The target is a bacterial IstB-like ATP-binding domain-containing protein.

Target sequence: MNNYVKFLNNLKELGLNNIKNNIDTYLNLMSSGEKNIIDALYELSNLEIKAKQEKAMLACVKVANFPFLKEIDEFDFDFQPSVNKQQILDLKS

Starting minibinder sequence: SREELEKEFVKLFKENMELLKQIQEAVDKIVADGGGSPEQIEELISLIIKEVKVEKKFDETVEALQ

Predicted starting complex, target first:
């Protein structure tokens, strides 16, 4: 088993499935000279962070209950421009 | 009880989102510095491991609430 396959297995074991699913695209872009390694790693990490945030936000929809939404209201979403705080607040209506 | 599970959900949601914020900040710092020192990489890995553990508990709480 080569290091590429071992790396993919490690990403899966760490729950970094969004990086795992997109890594080949970024490896191809780096190999073709279209993207440098720092930009590729930054974009891959952002994909994972955004996916995890979206998963947490969707969990709010799945388990919606009016009392606990007030406590989530106070959470700071400013570092997450793609996260839609309004979607959470709309569950209250 | 459902109320206890809902309190745990909110706690874990906040912990998970805070760790994701800290991971983003650690990545931004590494990019701004043009690559990570061993200490910066160690901190990033530590934050990722913590987030994975918190996320697992969060997912379990979500399943219990469904």
């Amino acid at each position: 088993m080569n290091n590429y396959v071992k790396f993919l297995n490690n990403l899966k074991e760490l729950g970094l499935n969004n990086i795992k699913n997109n890594i080949d695209t970024y490896l191809n872009l780096m190999s073709s000279g279209e993207k440098n390694i720092i930009d590729a790693l930054y974009e891959l990490s952002n994909l994972e962070i955004k996916a995890k945030q979206e998963k947490a936000m969707l969990a709010c929809v799945k388990v919606a209950n009016f009392p606990f939404l007030k406590e989530i209201d106070e959470f700071d979403f400013d570092f997450q421009p793609s996260v839609n705080k309004q979607q959470i607040l709309d569950l209250k209506s | 009880s459902r109320e206890e599970l809902e309190k745990e959900f909110v706690k874990l949601f906040k912990e998970n989102m805070e760790l994701l914020k800290q991971i983003q900040e650690a990545v931004d710092k590494i990019v701004a510095d043009g690559g990570g020192s061993p200490e910066q990489i160690e901190e990033l890995i530590s934050l990722i491991i913590k987030e994975v553990k918190v996320e697992k508990k969060f997912d379990e709480t979500v399943e219990a609430l469904q």

Every structure and binding outcome described here is a computational prediction, with no experimental measurement behind it.

The first design carries L20W in binder helix 1, and predicted binding is greatly reduced relative to the starting sequence. Binder L20 rests against target K52 and Q53, whereas the tryptophan variant cannot be placed reliably on the target. The indole ring is probably too large for the space that leucine occupies. The starting sequence remains the incumbent, the best design so far and the parent of the next.

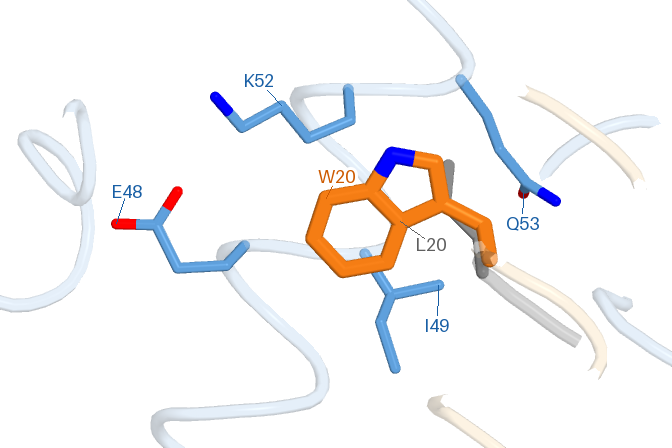
Binder substitution L20W, with the old side chain in gray, the new one in orange and target E48, I49, K52 and Q53 in blue. Here and below, any dashes link polar atoms that lie close in one sampled model; some don't hold up in repeat predictions, and the text doesn't count them.

With Q24M, one turn further along helix 1, computed binding goes down. Binder Q24 hydrogen-bonds to target N46 and lies against target I49. Methionine preserves the nonpolar contact but has no amide to supply the hydrogen bond. That loss seems to outweigh a salt bridge gained between binder E55 and target K55, and glutamine is retained.

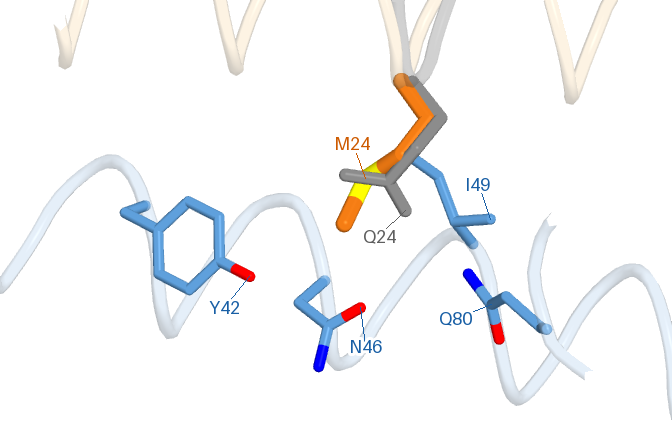
Binder substitution Q24M with target Y42, N46, I49 and Q80.

In helix 2, F58W makes the modelled interface deteriorate sharply. Binder F58 covers target A56 and A59, whose small side chains let a phenyl ring approach the target helix closely. With tryptophan, no dependable binding arrangement emerges, suggesting that this close fit cannot accommodate a larger ring. The substitution is discarded.

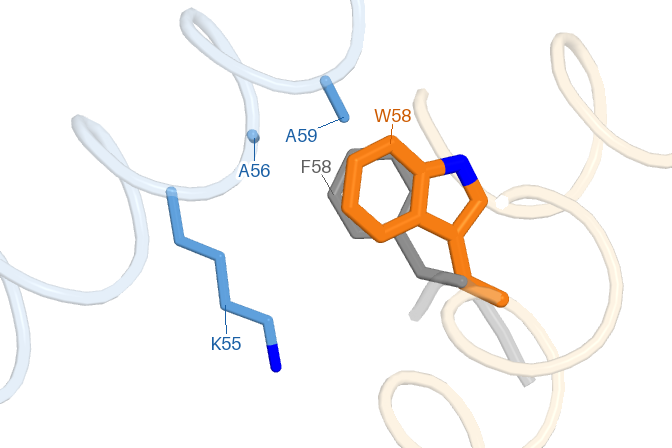
Binder substitution F58W beside target K55, A56 and A59.

E55N, also in helix 2, is expected to reduce affinity. Binder E55 forms a salt bridge with target K52, which the asparagine only grazes. Being both shorter and neutral, asparagine presumably lacks the reach and the charge to hold this lysine. The incumbent keeps its glutamate.

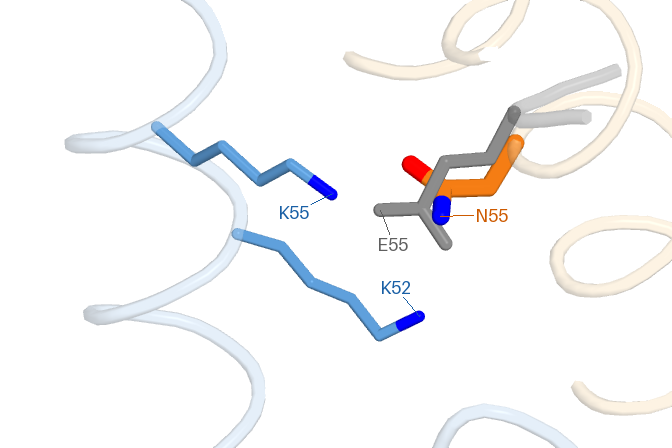
Binder substitution E55N with target K52 and K55.

Predicted binding is essentially unchanged by K14Y in helix 1. Binder K14 makes only glancing contact with target E71 and F75. Tyrosine settles against target E71, I72 and F75 and hydrogen-bonds to the backbone of the first two. The contacts do not explain why these additions bring no benefit, and the substitution is not carried forward.

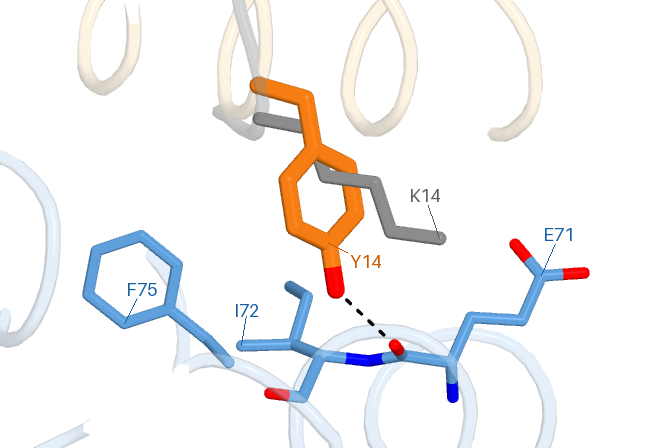
Binder substitution K14Y near target E71, I72 and F75.

Near the C-terminal end of helix 2, L65K sends computed binding steeply down. Binder L65 makes a hydrophobic contact with target V63, and the lysine variant has no well-defined position on the target. Placing a charged group against valine is a plausible cause, since the nonpolar surface cannot replace the water that the charge would shed. Leucine stays.

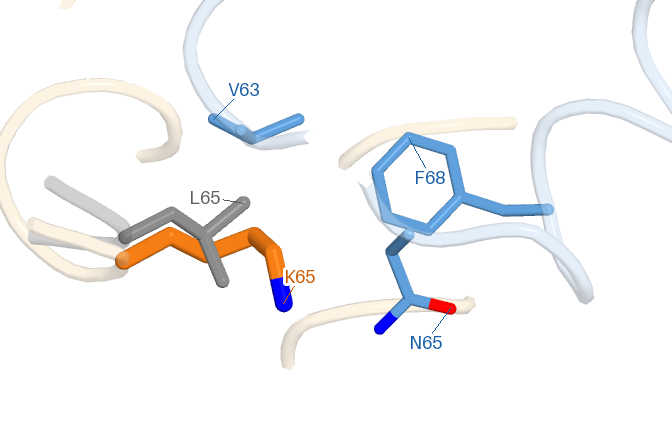
Binder substitution L65K with target V63, N65 and F68.

The next design carries D59R in helix 2 and is expected to reduce affinity substantially. Binder D59 pairs with target K55 in a salt bridge. Arginine puts a long, positive side chain opposite that lysine, so attraction probably becomes repulsion, although the resulting complex is too uncertain for its contacts to be read. The incumbent stands.

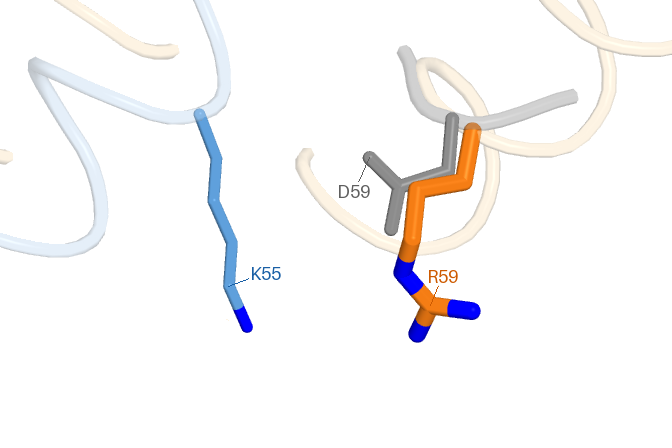
Binder substitution D59R and target K55.

E6Q, near the start of helix 1, leaves computed binding about level. Binder E6 hydrogen-bonds to target N65 and lies against both N65 and F68. Glutamine still touches N65 but loses the hydrogen bond and the F68 contact, and binder K21 also parts from target F79. These interactions appear to contribute little. The design does not replace the incumbent.

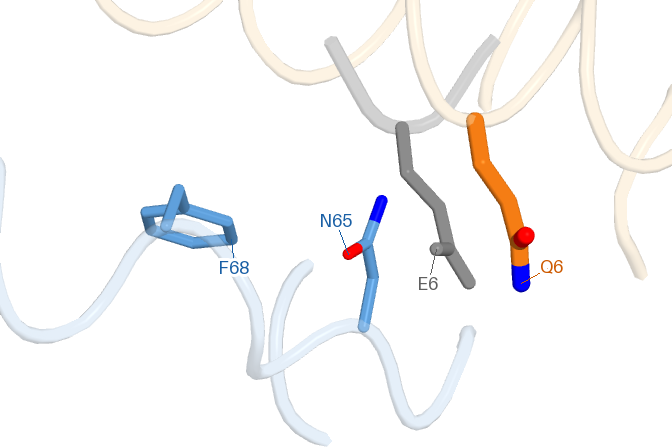
Binder substitution E6Q beside target N65 and F68.

With E55R in helix 2, predicted binding is severely reduced. The substitution removes the carboxylate that pairs with target K52, and the binder no longer docks in a trustworthy way. Together with E55N, this suggests a graded dependence on charge: neutralizing the position is costly, and making it positive near target lysines is more so. Glutamate is again retained.

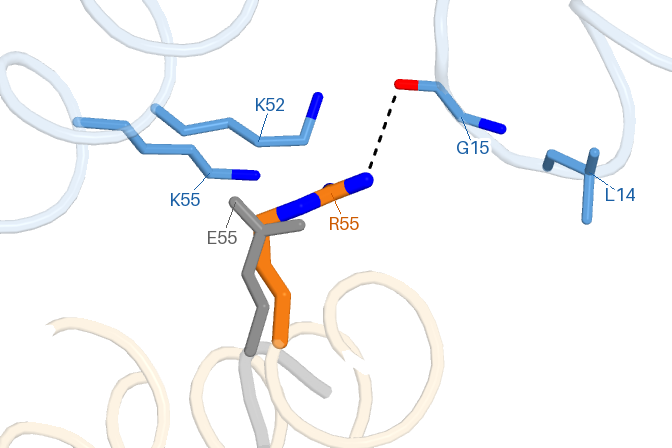
Binder substitution E55R with target L14, G15, K52 and K55.

The modelled interface deteriorates with D59Q in helix 2. Glutamine is polar but cannot reproduce the salt bridge from binder D59 to target K55, and the placement of this variant is uncertain. The penalty is smaller than for D59R, consistent with losing an attraction without adding a repulsion. Aspartate remains in place.

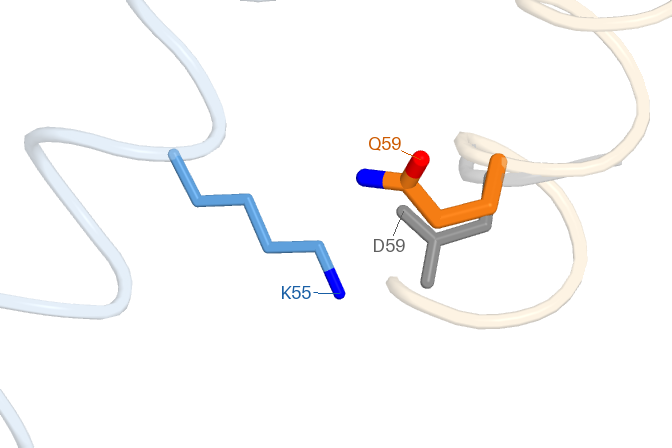
Binder substitution D59Q and target K55.

V10A in helix 1 has little effect on predicted binding. Binder V10 sits against target F68 and E71, while the smaller alanine makes no persistent contact with the target. As with E6Q, a contact with target F68 disappears at no evident cost, which suggests that these two binder positions are peripheral. The incumbent is kept.

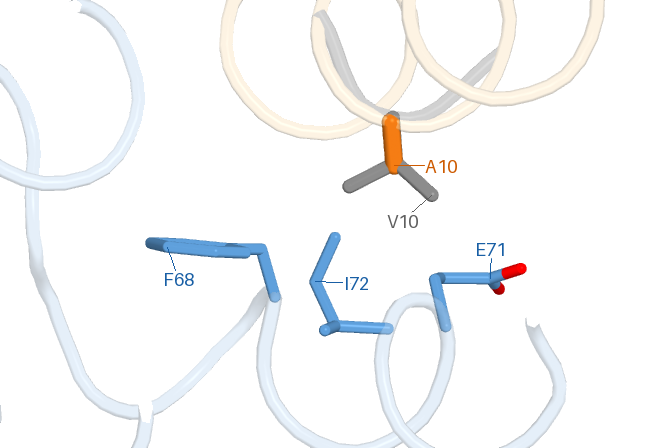
Binder substitution V10A near target F68, E71 and I72.

With E51Q in helix 2, predicted binding is improved. Binder E51 lies along target K52 and forms a salt bridge with it; glutamine stays alongside and makes a hydrogen bond instead. Elsewhere, binder D28 gains a hydrogen bond to target Y42. Because binder E55 already offers the lysine a countercharge, a second carboxylate may be unnecessary, and a neutral amide is generally easier to bury. This design becomes the incumbent.

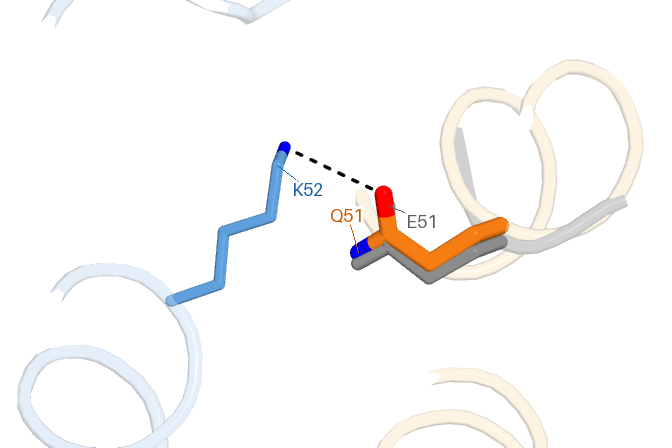
Binder substitution E51Q and target K52.

Adding K21N in helix 1 makes computed binding go up. Binder K21, which touches target F79 in the starting complex, has no stable partner in the incumbent, and asparagine merely brushes target Q53. On the other helix, binder I48 comes to rest against target L14. The local contacts do not account for the gain, which may reflect a small shift in how the binder sits. K21N is carried forward with E51Q.

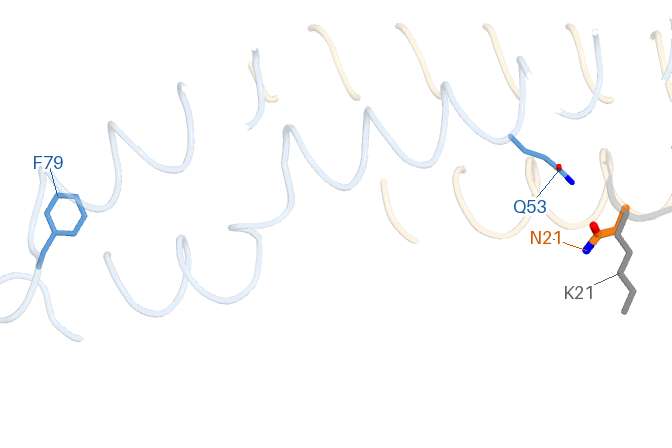
Binder substitution K21N with target Q53 and F79.

V52K in helix 2 is expected to enhance affinity. Binder V52 contacts target L14. The lysine keeps that contact, extends along target E13 and hydrogen-bonds to its backbone. Its methylene groups can apparently stand in for valine, while the terminal amino group reaches a polar partner unavailable to the shorter residue. The incumbent is now K21N/E51Q/V52K.

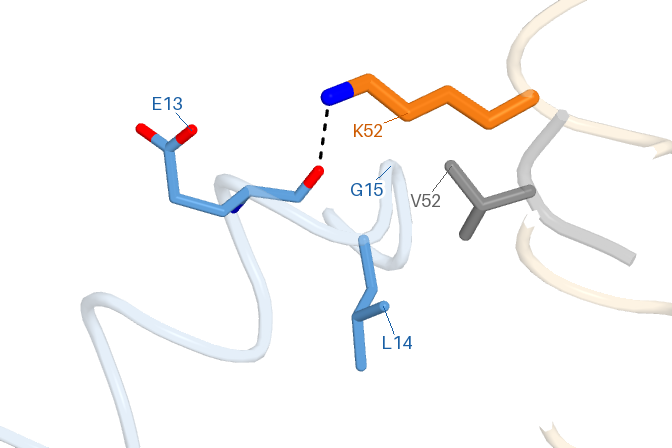
Binder substitution V52K beside target E13, L14 and G15.

Predicted binding is reduced by V27T in helix 1. Binder V27 fits against target Y42 and S45, whereas threonine retains only the tyrosine contact. The two side chains are nearly the same shape, differing by a hydroxyl in place of a methyl, so the site probably prefers a nonpolar group. Valine is kept.

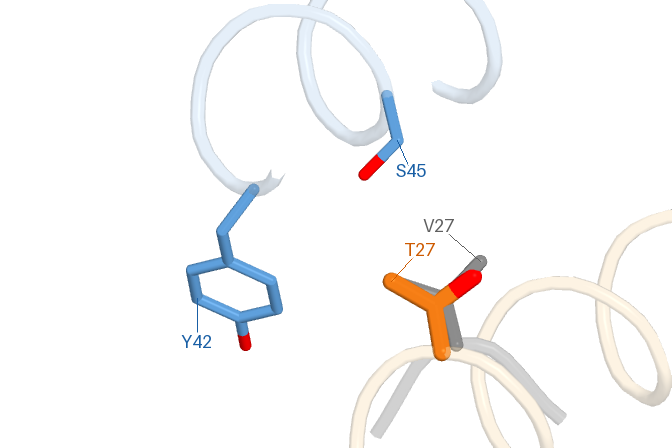
Binder substitution V27T with target Y42 and S45.

For I41W, early in helix 2, computed binding stays much the same. Binder I41 has no lasting contact with the target, while tryptophan reaches target L41. Binder E6 also recovers its hydrogen bond to target N65, and binder K14 meets target F75. Why the added contacts yield no net gain is unclear, and the substitution is not adopted.

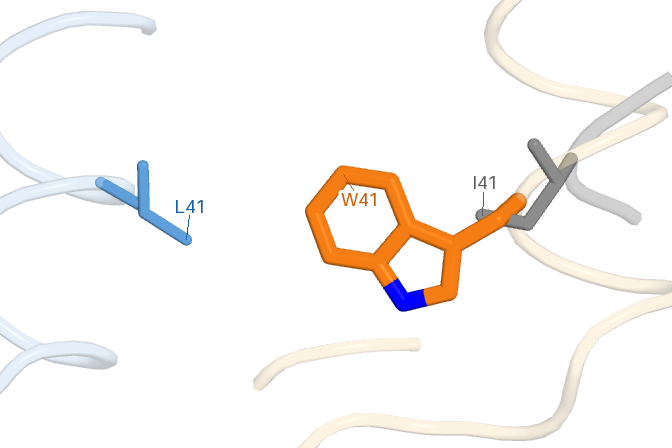
Binder substitution I41W and target L41.

I49K in helix 2 leaves predicted binding about where it was. Binder I49 only skims target L14; lysine makes fuller contact with it, and binder K52 additionally touches target G15. Unlike the lysine introduced by V52K, this one gains no hydrogen bond, which may be why it is merely tolerated. The incumbent is unchanged.

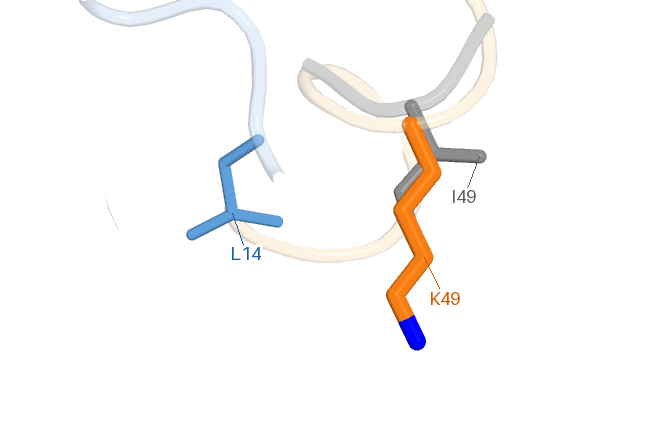
Binder substitution I49K and target L14.

With L20I in helix 1, the modelled interface deteriorates. Isoleucine contacts target K52 and Q53 just as leucine does, but the hydrogen bond from binder Q24 to target N46 is lost. Branching closer to the backbone may disturb the fit one turn away, and Q24M loses the same bond. Taken with L20W, the result suggests that both size and shape matter here. Leucine is retained.

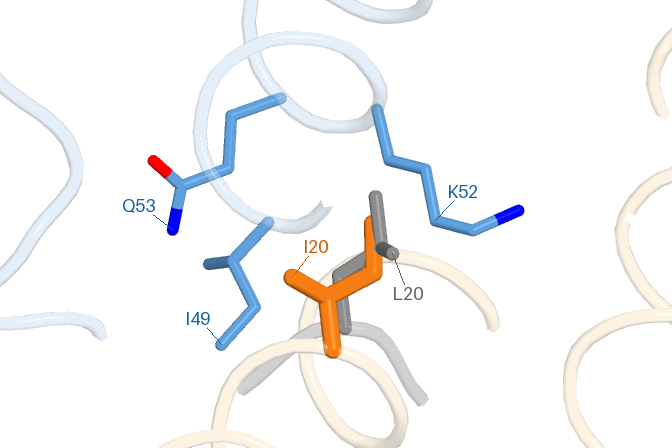
Binder substitution L20I with target I49, K52 and Q53.

The best design overall is K21N/E51Q/V52K. Its predicted binding is greatly improved over the starting minibinder, and its interface is modelled with confidence.

Final minibinder sequence: SREELEKEFVKLFKENMELLNQIQEAVDKIVADGGGSPEQIEELISLIIKQKKVEKKFDETVEALQ

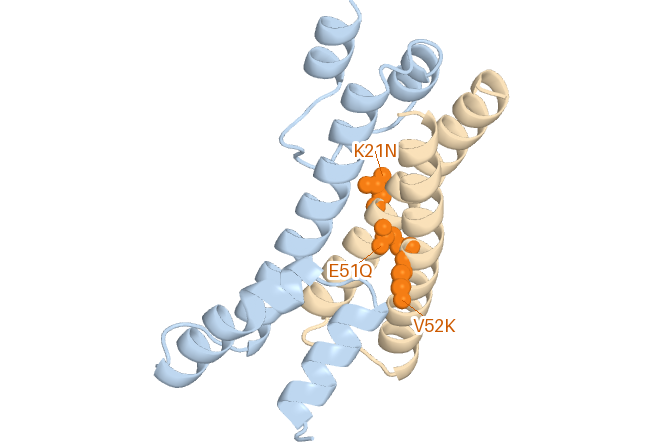
The whole final complex, with the target in pale blue, the binder in pale orange and the side chains that differ from the start as orange spheres.

The predictions favor a binder that lays closely fitting nonpolar side chains along the helical target surface from Y42 to V63. Binder position 20 prefers leucine to isoleucine or tryptophan against target K52 and Q53, and position 27 prefers valine to threonine against target Y42 and S45. Binder F58 suits target A56 and A59 better than a larger ring does, and binder L65 suits target V63 better than lysine. Binder F9 and F13 provide further aromatic packing around target C60, and binder I23, V31, I48 and V62 add aliphatic contacts, although none of these is tested by substitution.

The favored polar contacts are specific to each position. Acidic side chains at binder 55 and 59 pair with target K52 and K55, respectively, while a neutral glutamine does better than glutamate at binder 51. Binder Q24 supplies an amide for target N46, and lysine at binder 52 combines contact with target L14 and a hydrogen bond to the target E13 backbone. Asparagine is preferred to lysine at binder 21, for no clear structural reason.

The changes to avoid, according to the predictions, are tryptophan at the snug binder positions 20 and 58, polar groups at 27 and 65, loss of the hydrogen bond to target N46, and removal or especially reversal of the negative charges at binder 55 and 59. The substitutions tried at binder 6, 10, 14, 41 and 49 add or remove contacts with little effect on computed binding, so a larger contact surface alone is not expected to enhance affinity.